# Mutational analysis of a minibinder against an LTXXQ motif family protein

The starting design is an 80-residue, three-helix minibinder modelled against an LTXXQ motif family protein from Oxalobacteraceae. All structures and binding outcomes here are computed, not measured.

Target sequence: MKKYITALVSTLLISGAYAQTPAVTAGAAASVPVSASAPASPASMAKSDAKRDQANEKHIKELHTKLKITKEQETLWDTVAKTMRDSANEIDKVIDKRESLIPSATAIDDLNAYADIAQAHADSVKKLSMVFGPLYAAMSDTQKKEADEIFTQRGHAGKDQRISAK

Starting binder sequence: DRRRRLFDRMEDLMRRFFRRLLRALGGPGAPLIAYLAVQTLLHRFGFYSQFYIVDDDDDEEEMMELMEDRAERIVARVAR

The two are predicted to dock like this:
Amino acid sequence: MKKYITALVSTLLISGAYAQTPAVTAGAAASVPVSASAPASPASMAKSDAKRDQANEKHIKELHTKLKITKEQETLWDTVAKTMRDSANEIDKVIDKRESLIPSATAIDDLNAYADIAQAHADSVKKLSMVFGPLYAAMSDTQKKEADEIFTQRGHAGKDQRISAK
Amino acid sequence: DRRRRLFDRMEDLMRRFFRRLLRALGGPGAPLIAYLAVQTLLHRFGFYSQFYIVDDDDDEEEMMELMEDRAERIVARVAR
């Protein structure tokens, strides 16, 4: 059991395969011996949501700055920023829904709630790709290069810094 | 590299999270429920890792705090 658990977690974390959702086998249907439990307090949830919203706005501003968004691009940028905010909120909304079901949900209810989370994640990436497309098309060659480094490599600073350190 | 360190810290968090859920749930269904909970958090992490810049130690700590806060909520719900 322990080595199977470790292998599962390691496999899921090592690759950049964020869409790597394991197929649930019918033969492994869960049975949950659940007593009553309480949801997270409203105050604790509000604090977590505020922290998320603050982090989201910080990162949206950082991305705007790094991409050097011009005055002519601001309307297209606003659509991307709105989609980032809405996506973060939607993903957490469906996670909250699953959390509310765990104490008393059937195995099928739990699997369906998880499927909704995987769908929300995939939908969010697709929506961001769609709204980012027009902004990217309006970008200069220098902006496109920066966007490509940010969104495909996730470690662009190392590439540019290595060149500079020469 | 910062990305590798972030992923290593996230792996450690997910291992601790999974083990805590197994202990709290008990029974033959616990591995699947705990596994899906890990997958839930990995979807959340995947979204943030794809689209948010993690350039310095403050960004890294913020990401870890966002993920730890959610993990603690889920454990607290299950443990009650």
């Amino acid at each position: 059991m322990k080595k199977y658990i470790t292998a599962l977690v390691s496999t899921l974390l090592i690759s950049g395969a964020y869409a790597q959702t394991p197929a649930v086998t019918a033969g492994a249907a869960a049975s949950v011996p659940v007593s009553a439990s309480a949801p997270a307090s409203p105050a604790s949830m509000a604090k977590s949501d505020a922290k998320r919203d603050q982090a989201n706005e910080k990162h949206i501003k950082e991305l705007h700055t790094k991409l050097k968004i011009t005055k002519e691009q601001e309307t297209l940028w606003d659509t991307v920023a709105k989609t980032m905010r809405d996506s973060a909120n939607e993903i957490d909304k469906v996670i909250d829904k699953r959390e509310s079901l765990i104490p008393s949900a059937t195995a099928i209810d739990d699997l369906n709630a998880y499927a909704d989370i995987a769908q929300a994640h995939a939908d969010s990436v697709k929506k961001l790709s769609m709204v980012f497309g027009p902004l990217y098309a309006a970008m200069s060659d220098t902006q496109k290069k920066e966007a490509d480094e940010i969104f495909t490599q996730r470690g662009h600073a190392g590439k540019d810094q290595r060149i500079s350190a020469k | 590299d910062r990305r590798r360190r972030l992923f290593d810290r996230m792996e450690d968090l997910m291992r601790r999270f999974f083990r805590r859920l197994l202990r709290a749930l008990g029974g033959p269904g616990a591995p699947l429920i705990a596994y899906l909970a890990v997958q839930t958090l990995l979807h959340r992490f995947g979204f943030y890792s794809q689209f948010y810049i993690v350039d310095d130690d403050d960004d890294e700590e913020e990401m870890m705090e966002l993920m730890e806060d959610r993990a603690e909520r889920i454990v607290a719900r299950v443990a009650r």

Binder helix 2 lies along a largely nonpolar surface that includes target Ile91, Ile95, Leu111, Tyr114 and His121. The following loop reaches target Asn56 and His59. Helix 3 forms salt bridges with target Lys51, Lys58, Asp92, Asp96 and Glu99, while helix 1 makes little contact. Each design mutates the current lead, initially this starting binder.

## 1. R3Q + E62S

R3Q + E62S appears to compromise predicted binding severely. In the lead, binder Arg3 in helix 1 hydrogen-bonds to the backbone of target Gln153, and binder Glu62 in helix 3 pairs with target Lys58 and His59. Shorter, neutral side chains may fail to sustain these interactions, but no reliable complex emerges to check this. The lead is unchanged.

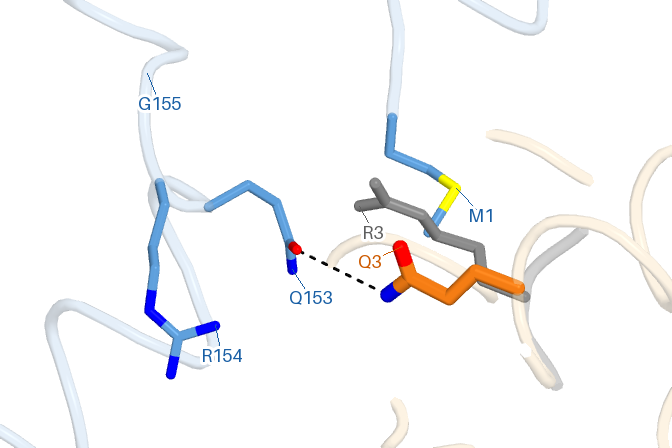
Binder mutation R3Q with target Gln153 and Arg154; the old side chain is gray, the new one orange and target residues blue. The close-ups each come from a single predicted structure, whose polar contacts are dashed; the text follows the consensus of the predictions, so the two can differ.

## 2. Y52F + I53P + D58E

When Y52F + I53P + D58E is introduced, predicted binding improves. In the binder loop, Phe52 gives up the tyrosine's hydrogen bond to target Asn56 but extends its contacts to target Ile60 and Met84, nonpolar partners suited to a plain aromatic ring. Binder Pro53 meets target Ile150 and Phe151, whereas the isoleucine lay near target Glu62 and Lys66. In helix 3, the longer Glu58 gains a salt bridge to target Lys58. The binder repositions, and any of these changes could contribute. This becomes the current lead.

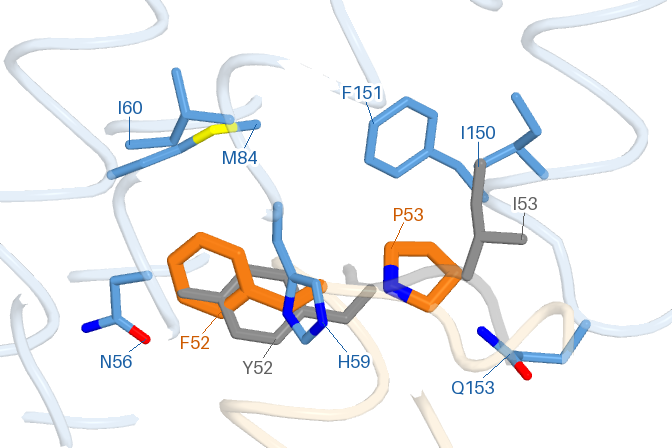
Y52F and I53P with target Asn56, His59, Ile60, Met84, Ile150 and Phe151.

## 3. A24I + L36R + A37L + R44P

Carrying A24I + L36R + A37L + R44P, the binder is predicted to bind far worse, with no dependable placement. In helix 2, arginine replaces a leucine that rests against target Leu111 and Tyr114. Proline removes the salt bridge to target Asp92 and probably distorts the helix. The two replaced alanines had little or no target contact. No single cause is isolated, and the lead stands.

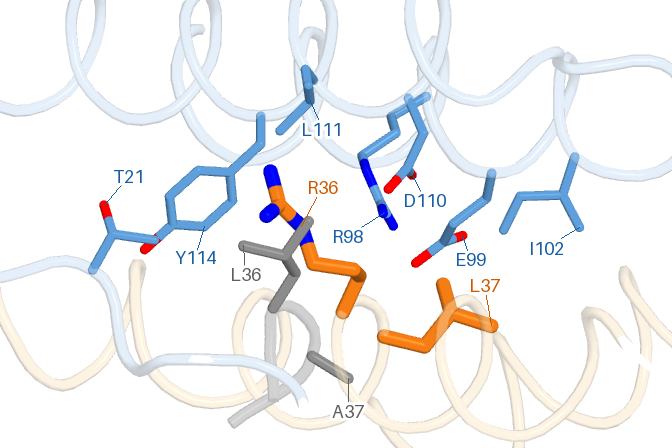
L36R and A37L with target Arg98, Ile102, Asp110, Leu111 and Tyr114.

## 4. E11R + D59Q

The E11R + D59Q design binds more strongly than the current lead in the model. Binder Asp59 in helix 3 sat near the like-charged target Glu62. Glutamine hydrogen-bonds to that residue instead and stays against target His59, plausibly turning repulsion into attraction. Binder position 11 has no steady contact before or after, although an indirect effect is possible as the binder moves. Both mutations are carried forward.

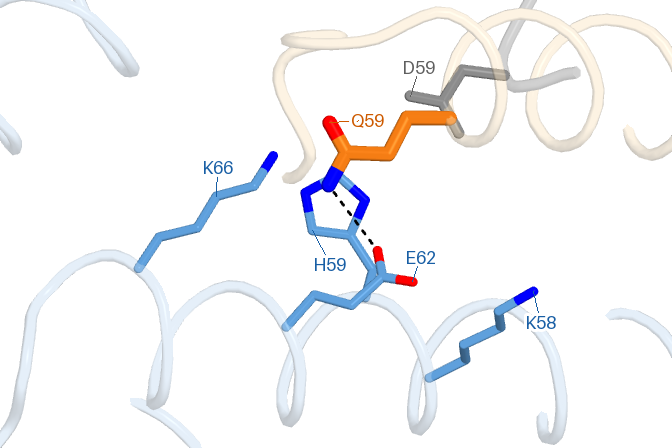
D59Q with target Lys58, His59, Glu62 and Lys66.

## 5. P28K + Q39T + F47Y + D55K

P28K + Q39T + F47Y + D55K appears to weaken predicted binding sharply, leaving the complex unresolved. Binder Phe47 in helix 2 fits among target Ser87, Ala88, Ile91, His121 and Ser124, where an added hydroxyl may lack room. D55K places a positive charge in the loop where aspartate paired with target Lys66. Binder Gln39 touched target Tyr114, while Pro28 had no steady partner. The effects cannot be separated, and the mutations are dropped.

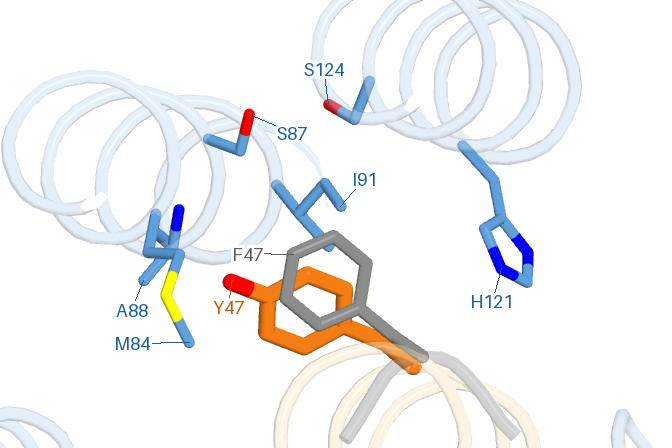
F47Y with target Ser87, Ala88, Ile91, His121 and Ser124.

## 6. Y35F + E58A + D69E

With Y35F + E58A + D69E, predicted binding is essentially unchanged. Binder position 35 in helix 2 trades target Ile14 for Thr21. In helix 3, Ala58 and Glu69 forfeit salt bridges to target Lys58 and Lys51, respectively. Those bridges may contribute little, or a new contact between binder Leu42 and target Leu13 may compensate. The lead is retained.

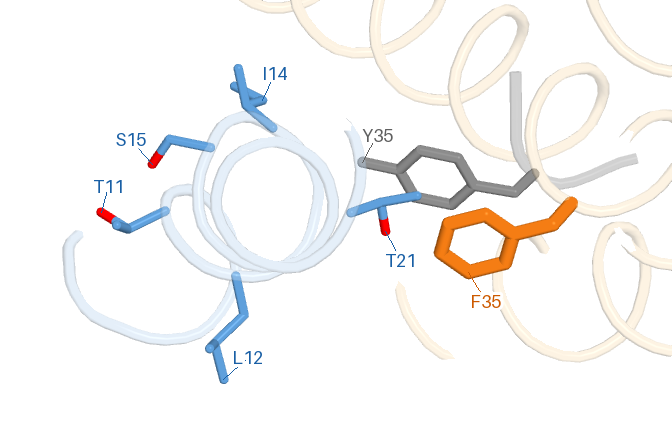
Y35F with target Leu12, Ile14 and Thr21.

## 7. L36K + F52Y

Carrying L36K + F52Y, the binder is expected to bind much worse and cannot be placed reliably. Binder Leu36 adjoins target Asp110, yet a lysine that could pair with it brings no evident benefit. Binder Tyr52 restores a hydroxyl at the site bordered by target Ile60 and Met84. Either added polar group could be responsible, and neither is kept.

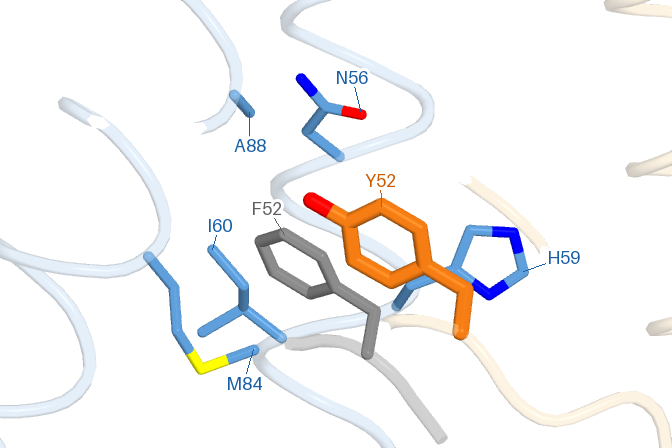
F52Y with target Asn56, His59, Ile60 and Met84.

## 8. M14E + F52Y + I74M

The M14E + F52Y + I74M design binds far more weakly in the model. Binder Tyr52 keeps the phenylalanine's contacts and adds a hydrogen bond to the backbone of target Met84. Binder Met74 in helix 3 still touches target Glu99, and Glu14 in helix 1 only grazes target Leu12 and Leu13. Apart from binder Ile33 leaving target Ile102, the contacts offer little explanation. F52Y, shared with design 7, is a suspect. The lead stands.

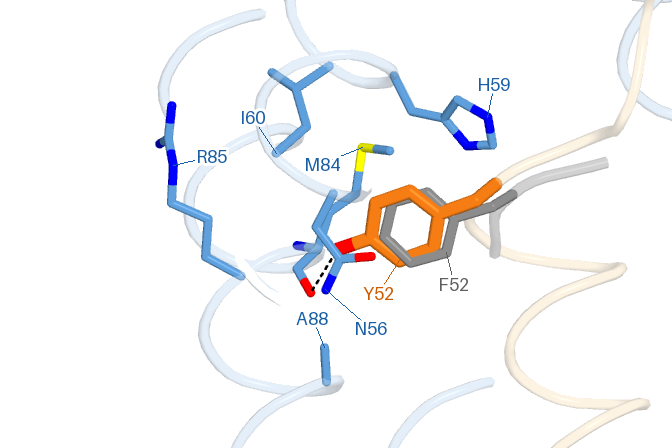
F52Y with target Asn56, His59, Ile60, Met84 and Ala88.

## 9. M14E + Y35F + Q50I + F51H

M14E + Y35F + Q50I + F51H appears to boost predicted binding. At the end of helix 2, binder Ile50 exchanges a hydrogen bond to target His121 for nonpolar contact with target Val125. Binder His51 loses target Met84 and Ser87 but stays against Val125 and Leu128, adding a hydrogen bond to the target Ser124 backbone. Binder Phe35 moves to target Leu12, while Glu14 remains marginal. A better fit around positions 50 and 51 is plausible, though not isolated. This becomes the current lead.

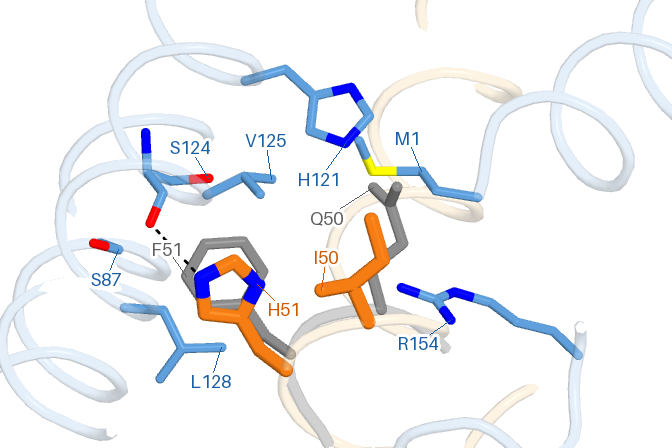
Q50I and F51H with target His121, Ser124, Val125 and Leu128.

## 10. L22Q + E58L + I74T

When L22Q + E58L + I74T is introduced, predicted binding falls steeply and no credible complex forms. Binder Leu22 in helix 1 touched target Gln20, and binder Ile74 touched target Glu99. Making both polar might also loosen the binder's own fold. Leu58 cannot form the salt bridge to target Lys58, but design 6 tolerated that loss. The mutations are discarded.

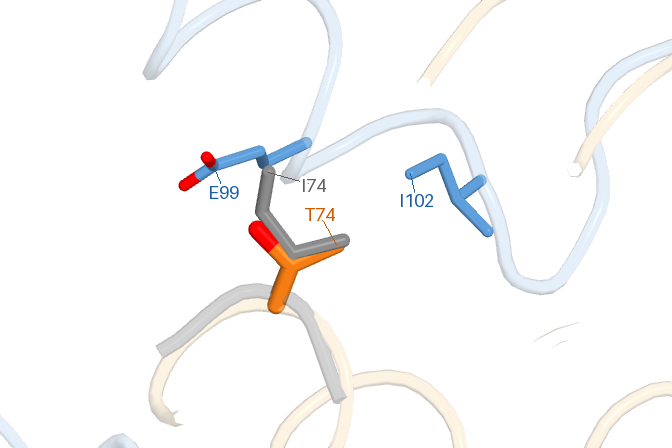
I74T, overlaid on the earlier design's pose, with target Glu99 and Ile102.

## 11. H43L + I74M

Carrying H43L + I74M, the binder is predicted to bind better. Binder His43 in helix 2 hydrogen-bonded to target Tyr114 and His121. Leucine instead nestles among both rings and target Ile117 and Ala118, suggesting that nonpolar fit can outweigh those bonds. Binder Met74 remains against target Glu99, and Ile33 gains target Pro103 as the binder resettles. Both mutations enter the lead. With M14E and I74M now accommodated, F52Y looks the likeliest liability in design 8.

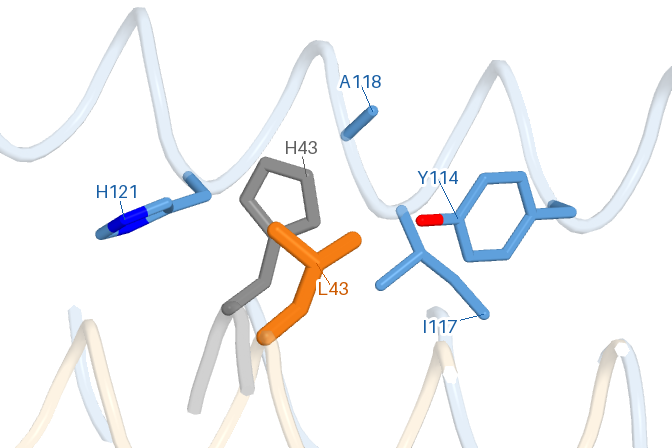
H43L with target Tyr114, Ile117, Ala118 and His121.

## 12. Q39K + R77A

The Q39K + R77A design binds much more weakly in the model. Binder Ala77 in helix 3 loses arginine's salt bridge to target Glu99. Binder Lys39 keeps target Tyr114 and reaches Leu12, bringing charge to a nonpolar neighborhood. Binder Ile33 also slips off target Pro103. Either mutation could account for the decline, and the lead is unchanged.

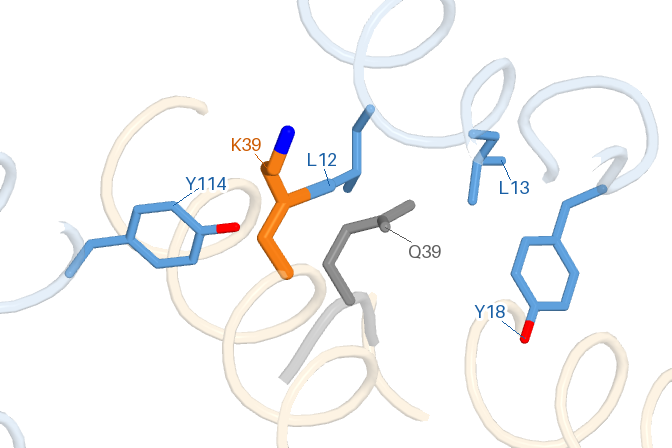
Q39K with target Leu12, Leu13, Tyr18 and Tyr114.

## 13. A24L + A37S + L42Q + F52Y

A24L + A37S + L42Q + F52Y appears to compromise predicted binding. Binder Tyr52 loses target Asn56, Ile60 and the backbone hydrogen bond to His59, while neighboring binder His51 leaves target Ser124 and Val125. In helix 2, Ser37 gains a hydrogen bond to target Arg98, and Gln42 moves from target Leu12 to Leu8. Binder Leu24 makes no steady contact. The pattern again implicates tyrosine, without isolating it. The lead stands.

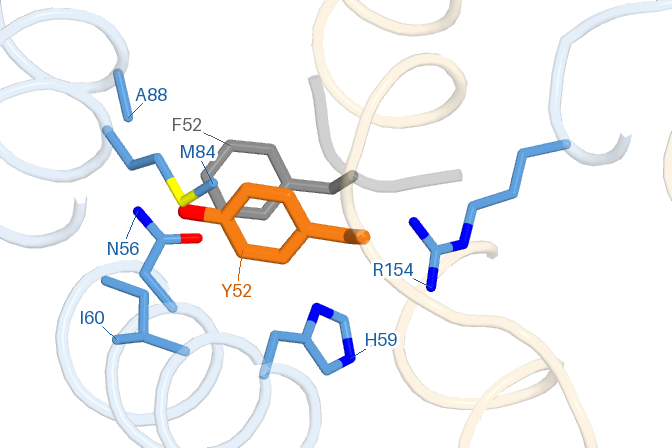
F52Y with target Asn56, His59, Ile60 and Met84.

## 14. D1E + L25I + F35M + A76V

With D1E + L25I + F35M + A76V, predicted binding weakens. Binder Met35 loses the phenylalanine's contact with target Tyr18, a possible aromatic pairing. Binder Ile25 and Ile33 both lose touch with target Pro103, and Glu1 remains unengaged. Binder Val76 in helix 3 reaches target Pro39, apparently without offsetting these losses. None is carried forward.

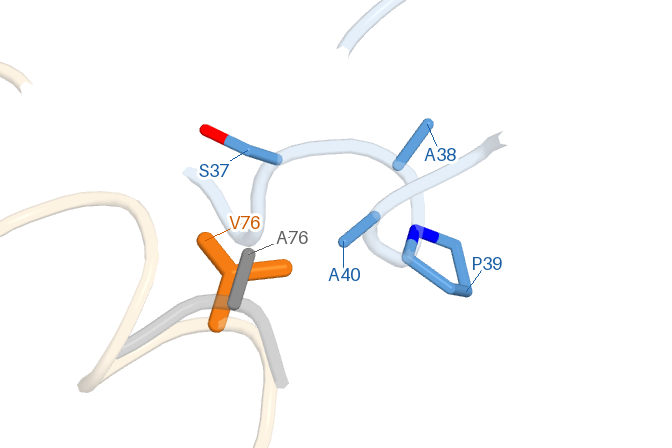
A76V with target Ser37, Ala38, Pro39 and Ala40.

## 15. L22I + A24Y + L43I

Carrying L22I + A24Y + L43I, the binder is expected to bind far worse. Binder Ile43 touches the same target residues as leucine, and positions 22 and 24 lack steady contacts, so the local contacts do not explain the result. Beta-branched isoleucines or the bulky tyrosine may disturb helix packing. Consistent with this, the binder moves and loses backbone hydrogen bonds to target His59 and Gln153. The lead is retained.

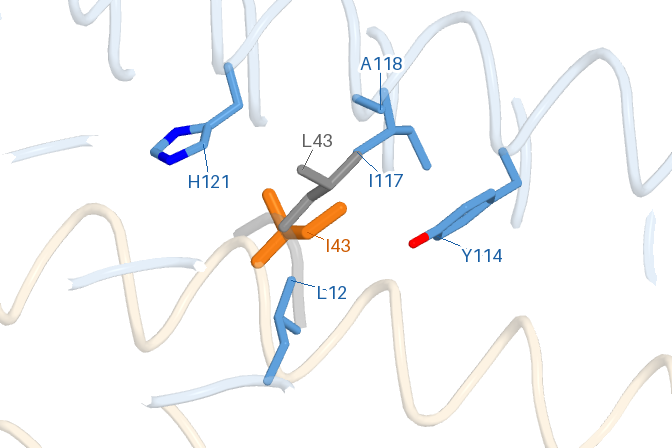
L43I with target Tyr114, Ile117, Ala118 and His121.

## Overall result and target preferences

Design 11 is the best overall and is predicted to bind far better than the start, with a confidently modelled interface. It carries E11R + M14E + Y35F + H43L + Q50I + F51H + Y52F + I53P + D58E + D59Q + I74M.

Final binder sequence: DRRRRLFDRMRDLERRFFRRLLRALGGPGAPLIAFLAVQTLLLRFGFYSIHFPVDDDEQEEEMMELMEDRAERMVARVAR

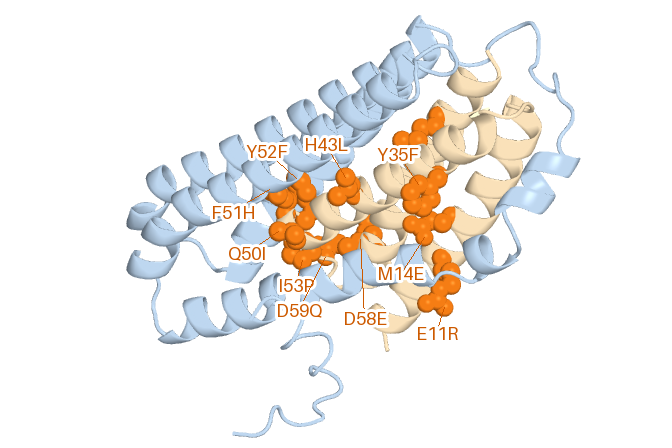
The final complex, with the target pale blue, the binder pale orange and side chains that differ from the start as orange spheres.

Because mutations came in groups, individual preferences remain inferences. The predictions favor a largely nonpolar helix 2: binder Leu36 and Leu43 around target Tyr114, Phe47 against target Ile91, and Ile50 with His51 at target Val125. In the loop, they favor Phe52 against target Ile60 and Met84, and Pro53 against target Ile150 and Phe151.

Around this core, they favor matched polar groups: binder Arg44, Arg70, Arg73 and Arg77 along the acidic strip of target Asp92, Asp96 and Glu99, binder Asp55 at target Lys66, and neutral Gln59 beside target Glu62. Changes to avoid, on these predictions, are positive charge at binder positions 36 and 39, proline at 44, loss of Arg77, isoleucine at 43, and tyrosine at 47 or especially 52.